# Designing a Minibinder Against an NTF2-Family Protein

The target is a nuclear transport factor 2 (NTF2) family protein from a Chloroflexota bacterium. The binder is an 82-residue minibinder, and it was edited one step at a time, each step starting from the best design so far, the incumbent.

Target sequence: MDEPAVRSQAQAFCDALAAGDVDRAIEDFSPELRRNIGEVLALLPLPANEVAIDSIDHGGTGYNVILRLAGEVDEVMIQTRWKDRDGRPTIVEASHLSKTERAIPDAEADDEAAADGSA

Starting binder sequence: SYDDEDDYIRFLNIILKPKKKGRYTLHVYEYRVDKDGDDGGGDYYEREYIIKTSKKLLFTIIRLLIENLDVDPDNVEIKFIN

A model of the two together, with the target as the first chain:
């Protein structure tokens, strides 16, 4: 399982959320995560009007993918952990990040580290 | 242990309350009884979620909750409170 595969699957998950296709979105959940599905669905604006992969970072046996999800009334950042399950990138953990500022408030918006320090 | 869940019948109560437009409180209460109808001896599990969703998707979310908790639909009670 490599980063392009994780990115592709994470994008498909985001696309399902944007379409309101919750059945497709939860296909990416591990069995353990599905047992806590109420907690996971409570993290998400459903539907998500705008979705983006904020970052993908390799760590240990998997990847941490931070998602930015904008709903009608709020925007949330969630951290998802992806691991290989039967040859397929699968979400094994999901949690709410408490601060959207870490993804947004760096003046130049997108490339906060590059825009901030280096310019 | 969950290996012995065949000796218990699982029940699920779901109470849905609208809060604000696009928000619903979903109170989920799961409990067990033995086959004789007596207290199943397990902990009563109670969870409360605030679901940010449209009315159209709400029933899909409830269905998925029931299916993924693997509770017999005949043992599920759903209440809608205005």
């Amino acid at each position: 399982m490599d980063e392009p595969a994780v990115r592709s699957q994470a994008q498909a998950f985001c696309d399902a959320l944007a379409a309101g296709d919750v059945d497709r979105a939860i296909e990416d959940f591990s069995p353990e995560l599905r047992r806590n599905i109420g907690e996971v669905l409570a993290l998400l604006p459903l539907p998500a009007n705008e979705v983006a992969i904020d970052s993908i970072d390799h760590g240990g046996t998997g990847y941490n993918v931070i998602l930015r999800l904008a709903g009608e009334v709020d925007e949330v950042m969630i951290q998802t952990r992806w691991k290989d399950r039967d040859g397929r990138p699968t979400i094994v953990e999901a949690s709410h990040l408490s601060k959207t500022e870490r993804a947004i408030p760096d003046a130049e918006a997108d490339d906060e580290a590059a825009a901030d320090g280096s310019a | 242990s969950y290996d012995d869940e065949d000796d218990y019948i699982r029940f699920l109560n779901i109470i849905l309350k609208p809060k604000k437009k696009g928000r619903y409180t979903l109170h989920v209460y799961e409990y067990r009884v033995d086959k004789d109808g007596d207290d199943g001896g397990g902990d009563y599990y109670e969870r409360e979620y605030i679901i940010k969703t449209s009315k159209k998707l709400l029933f899909t979310i409830i269905r998925l909750l029931i299916e993924n908790l693997d509770v017999d639909p005949d043992n599920v009670e759903i209440k809608f409170i205005n």

The structures and outcomes described here were all computed, by predicting each complex and scoring its interface; none was measured, and whether any design really binds is unknown.

## The site and the starting interface

The target's site combined a helical surface, including V22, D23, I26, I37, G38, E39 and L41, with loop residues such as G20, L46 and P47. It offered greasy patches, acidic side chains and exposed backbone.

The starting binder met it with two elements. On strand 3, Y49 lay against target G38 and E39, I51 against A42, and T53 against L46, where its side chain also hydrogen-bonded to the backbone. K52 paired with target D74, and the backbones of K52 and S54 hydrogen-bonded to that of L46. On helix 2, L57, I61, L64 and N68 covered mostly hydrophobic target residues, while R63 formed a salt bridge with D23.

## The helix 2 face

Step 1 combined L57M + L64M + L65R. The triple edit was far inferior by the score, and the starting design remained the incumbent. Before the change, L57 sat against target G20, L46 and P47, L64 against V22 and I26, and L65 only grazed I37 and G38. The variant's placement was too uncertain for its new contacts to be read. Putting a charge beside a largely greasy surface may have hurt, but the two methionines changed at the same time, so no single edit can be blamed.

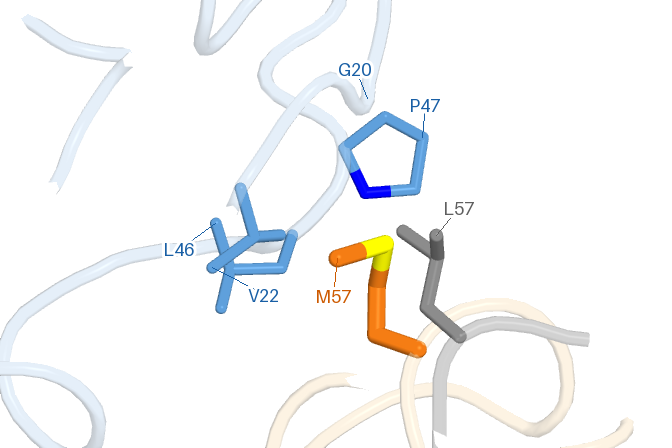
Binder edit L57M near target residues G20, V22, L46 and P47, with the old side chain gray, the new one orange and the target blue. In every panel, a dashed line is a polar contact in that particular model; the text counts only contacts that most of the models share.

Step 2 tried Y49M + T60V + N68L. This set was predicted to destabilize the complex severely, so the incumbent stayed. Y49 had covered target G38 and E39, T60 had lightly touched V22 and D23, and N68 had rested on I37. No dependable pose emerged for the variant. All three edits removed a polar group, a possible reason for the drop, though their effects cannot be separated.

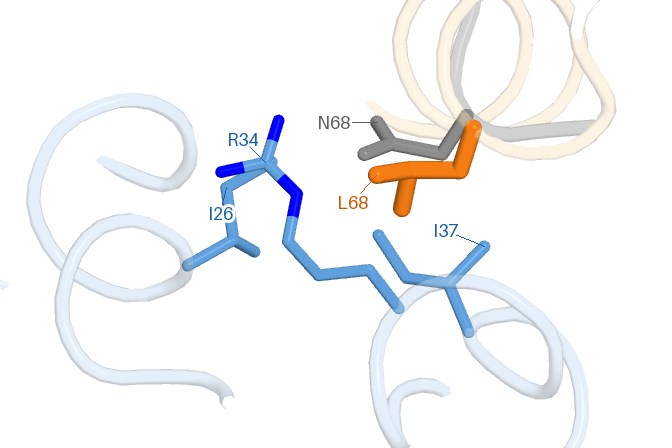
Binder edit N68L near target residues I26, R34 and I37, with the variant laid onto the earlier pose.

Step 3 made one edit, N68Q. Predicted affinity was essentially unchanged, and the edit was not carried forward. Q68 kept the contact with target I37 and added one with R34. Glutamine has the same amide group on a longer side chain, which probably explains both the extra reach and the similar result.

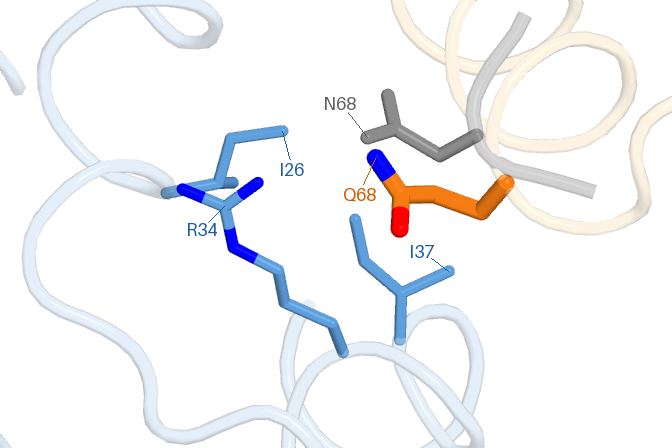
Binder edit N68Q near target residues I26, R34 and I37, with the old binder laid onto the new pose.

## Strands 2 and 3 beside helix 2

Step 4 tested T25R, on strand 2. It was superior by the score and became the incumbent. Neither T25 nor R25 held a steady contact with the target, so the contacts do not explain the gain. A longer-range attraction between arginine's positive charge and the target's many acidic residues is one possibility.

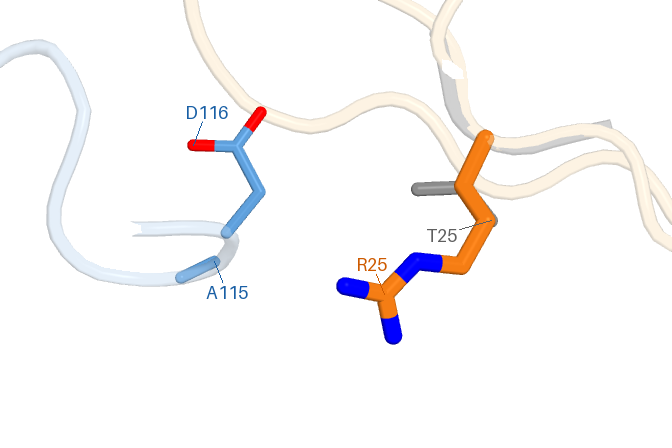
Binder edit T25R near target residues A115 and D116, with the old binder laid onto the new pose.

Step 5 placed an acid on strand 3 with T53D. Predicted affinity fell sharply, and the edit was dropped. T53 had packed against target L46 and used its side chain to hydrogen-bond to that residue's backbone; D53 gave no trustworthy pose. A negative charge is probably a poor replacement beside a hydrophobic leucine.

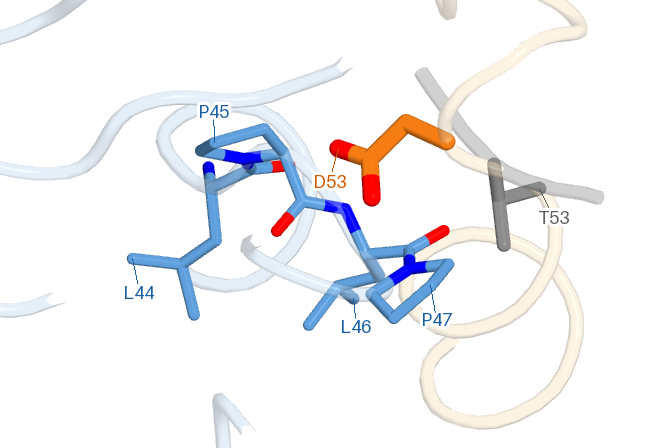
Binder edit T53D near target residues L44, P45, L46 and P47, with the variant laid onto the earlier pose.

Step 6 returned to helix 2 with N68I. The edit was inferior by the score, and the incumbent held. I68 touched target R34 and I37, just as glutamine had, while I61 elsewhere on the helix lost its contact with L46. Since Q68 reached the same two residues without a penalty, the missing amide is a likely reason: isoleucine offers nothing polar beside charged R34.

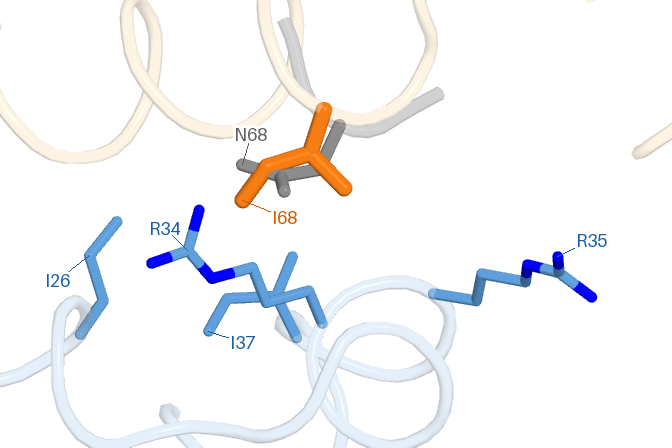
Binder edit N68I near target residues I26, R34, R35 and I37.

Step 7 made a much gentler change at position 53, T53S. Even so, it was predicted to destabilize the complex strongly, and the incumbent was kept. Serine retains threonine's hydroxyl but lacks its methyl group. The variant had no reliable pose, so the cause is uncertain, but lost packing against target L46 would fit.

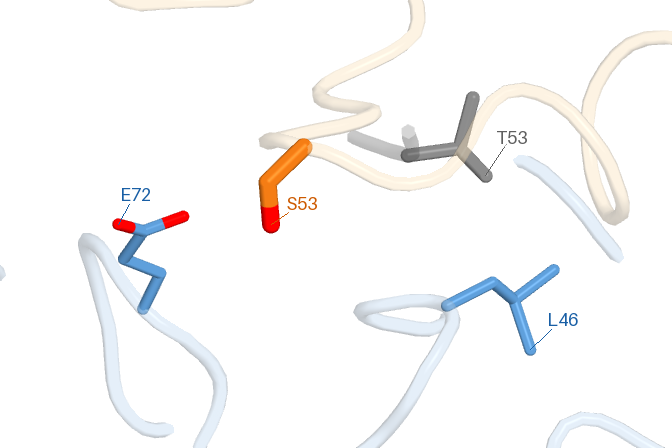
Binder edit T53S near target residues L46 and E72, with the variant laid onto the earlier pose.

Step 8 joined K21W + Y49I + L64Y. Predicted affinity fell by a large margin, leaving the incumbent in place. In that design K21 formed a salt bridge with target E72, Y49 covered G38, E39 and A42, and L64 packed against V22 and I26. The new arrangement could not be placed with confidence. Losing the positive charge opposite E72 may have contributed, but so may either of the other edits.

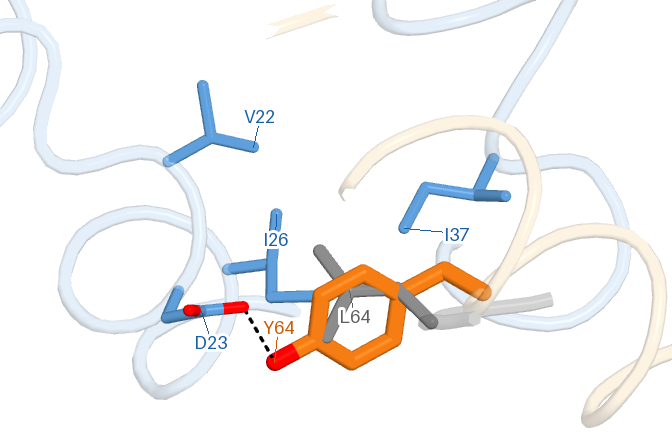
Binder edit L64Y near target residues V22, D23, I26 and I37.

## The strand edges and the middle of helix 2

Step 9 tried S1N + R10K + K52T. The set scored about level with the incumbent and was not adopted. Positions 1 and 10 had no steady target contact before or after. T52 gave up the salt bridge with target D74, kept its backbone hydrogen bond with L46 and touched P45. R23 formed a new salt bridge with D74, while T53 lost its side-chain hydrogen bond to L46. The new charge pair perhaps made up for the old one.

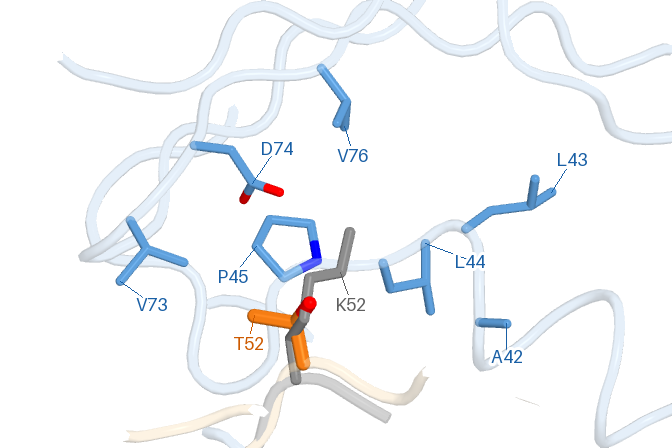
Binder edit K52T near target residues A42, L43, L44, P45, V73, D74 and V76.

Step 10 trimmed helix 2 with T60A. The edit was predicted to destabilize the complex, and it was left behind. T60 had made only light contact with target V22 and D23, and A60 made no steady contact, although L57 now reached V22. Alanine is smaller and has no hydroxyl, so the likely cost was the loss of that modest contact.

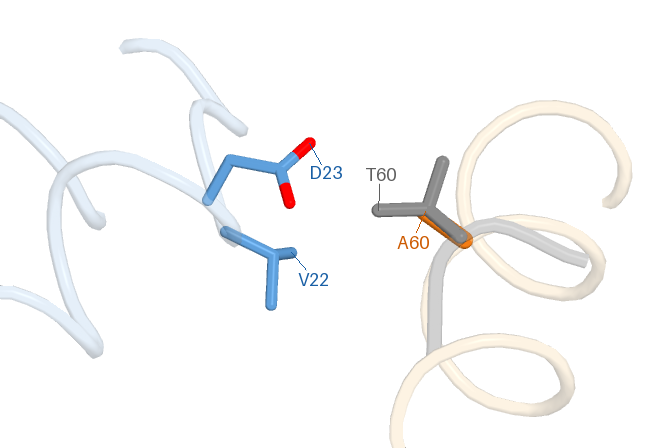
Binder edit T60A near target residues V22 and D23.

Step 11 combined K20R + R25I + R63K. It was far inferior by the score, and the incumbent survived. K20 had brushed target D111, R63 had paired with D23, and R25 had no steady contact. No confident placement was found for the variant. Only R25I removed a positive charge, which may have mattered against an acidic target, but the triple edit does not isolate it.

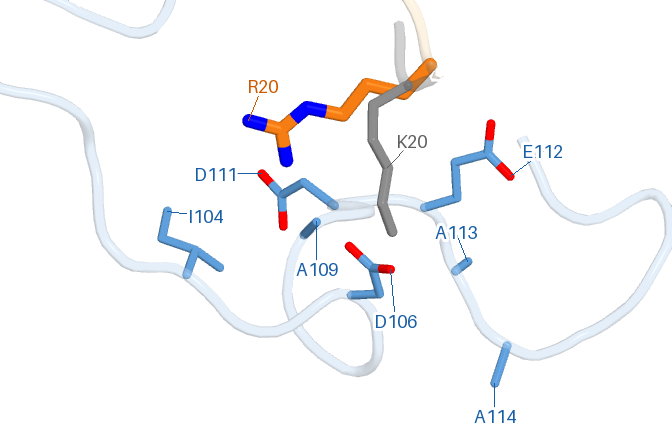
Binder edit K20R near target residues I104, D106, A109, D111, E112, A113 and A114.

Step 12 examined position 25 alone, with R25V. Predicted affinity fell, and R25 was retained. V25, like the arginine, had no steady target contact, and the one gain was K52 packing on P45. The contacts therefore do not account for the loss, though it is consistent with a favorable long-range effect of positive charge here.

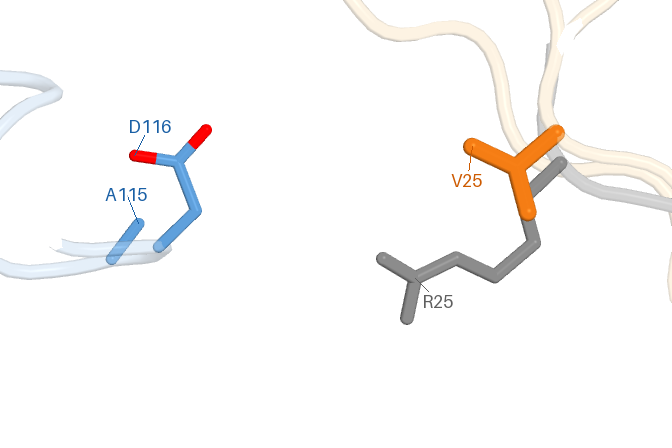
Binder edit R25V near target residues A115 and D116.

Step 13 tested K52R + T53Y + L65D. The combination was predicted to destabilize the complex heavily, so nothing was carried forward. K52 had paired with target D74, T53 had packed on L46, and L65 had grazed I37 and G38; none of the replacements had a readable pose. Tyrosine is far bulkier than threonine and may not have fitted beside L46, but the other edits could also have contributed.

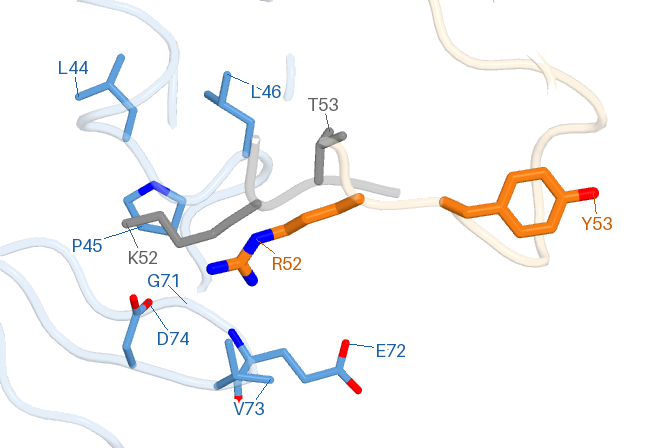
Binder edits K52R and T53Y near target residues L44, P45, L46, G71, E72, V73 and D74, with the variant laid onto the earlier pose.

## Helix 2, helix 1 and strand 3

Step 14 changed one residue, L64R. It was far inferior by the score, and the incumbent stood. L64 had packed against target V22 and I26, and the variant's pose was not reliable. The likely reason is plain: a charged side chain replaced a greasy one facing two hydrophobic residues.

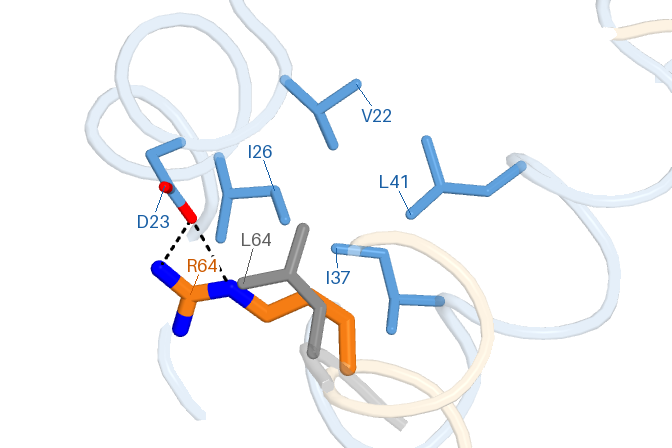
Binder edit L64R near target residues V22, D23, I26, I37 and L41.

Step 15 shortened a side chain with I61V. This edit was predicted to stabilize the complex and became the new incumbent. V61 kept its contact with target L41 but lost the one with L46, while L57 and T60 both gained contact with V22. The smaller valine may have let its neighbors sit closer to the target.

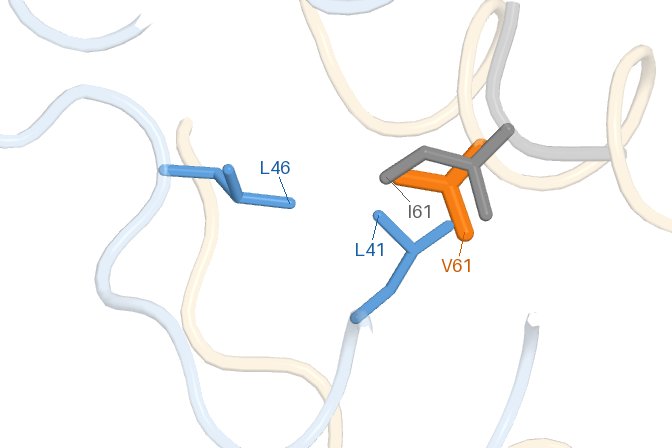
Binder edit I61V near target residues L41 and L46.

Step 16 brought together E5Y + D7Y + K52T. Predicted affinity rose, and all three edits were carried forward. Residues 5 and 7, on helix 1, had no steady target contact before or after. K52 had made a salt bridge with target D74 and several hydrogen bonds, whereas T52 only skimmed L44 and L46. The pose shifted: R47 gained a hydrogen bond to N36 and packed on E39, and I51 reached L41, while L57, T60 and V61 each lost a contact. Removing two negative charges from the binder may have eased repulsion from an acidic target, but the gain belongs to the set.

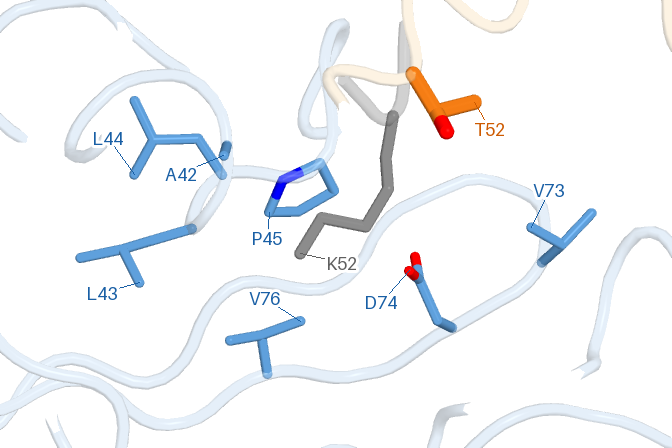
Binder edit K52T near target residues A42, L43, L44, P45, V73, D74 and V76.

## The best design

The design from step 16 was the best overall, and it was far superior to the starting design by the score. It carried T25R, I61V, E5Y, D7Y and K52T.

Final binder sequence: SYDDYDYYIRFLNIILKPKKKGRYRLHVYEYRVDKDGDDGGGDYYEREYIITTSKKLLFTVIRLLIENLDVDPDNVEIKFIN

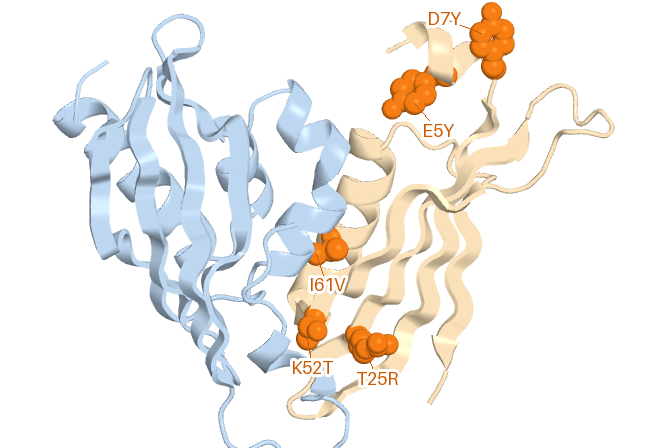
The whole final complex, with the target pale blue, the binder pale orange and the side chains that differ from the start shown as orange spheres.

## What this target wants from a binder

The predictions favor a hydrophobic helix 2 face. L64 should stay leucine against target V22 and I26: arginine alone was very costly, and methionine and tyrosine appeared only in failed combinations. L57 filled a similar role beside V22, L46 and P47, though it was never tested alone. At position 61, valine was preferred to isoleucine.

At position 68, an amide suited the surface around R34 and I37. Asparagine and glutamine scored alike, and isoleucine did worse. Threonine was better than alanine at position 60. R63 offered a charge partner for D23, but its importance was not isolated.

On strand 3, T53 was the least forgiving position tested: aspartate and even serine were strongly unfavorable. Its packing on L46 seems to matter more than its side-chain hydrogen bond, which was absent from the final interface. Y49 supplied an aromatic surface over G38 and E39, and its replacements failed only in company. K52 looked dispensable, since threonine was tolerated in two combinations.

Away from direct contact, arginine was favored over threonine and valine at position 25, and tyrosines at positions 5 and 7 came with a gain they shared with K52T. The main things to avoid are charge against the V22 and I26 patch, any change at T53 without strong reason, and loss of positive charge at position 25.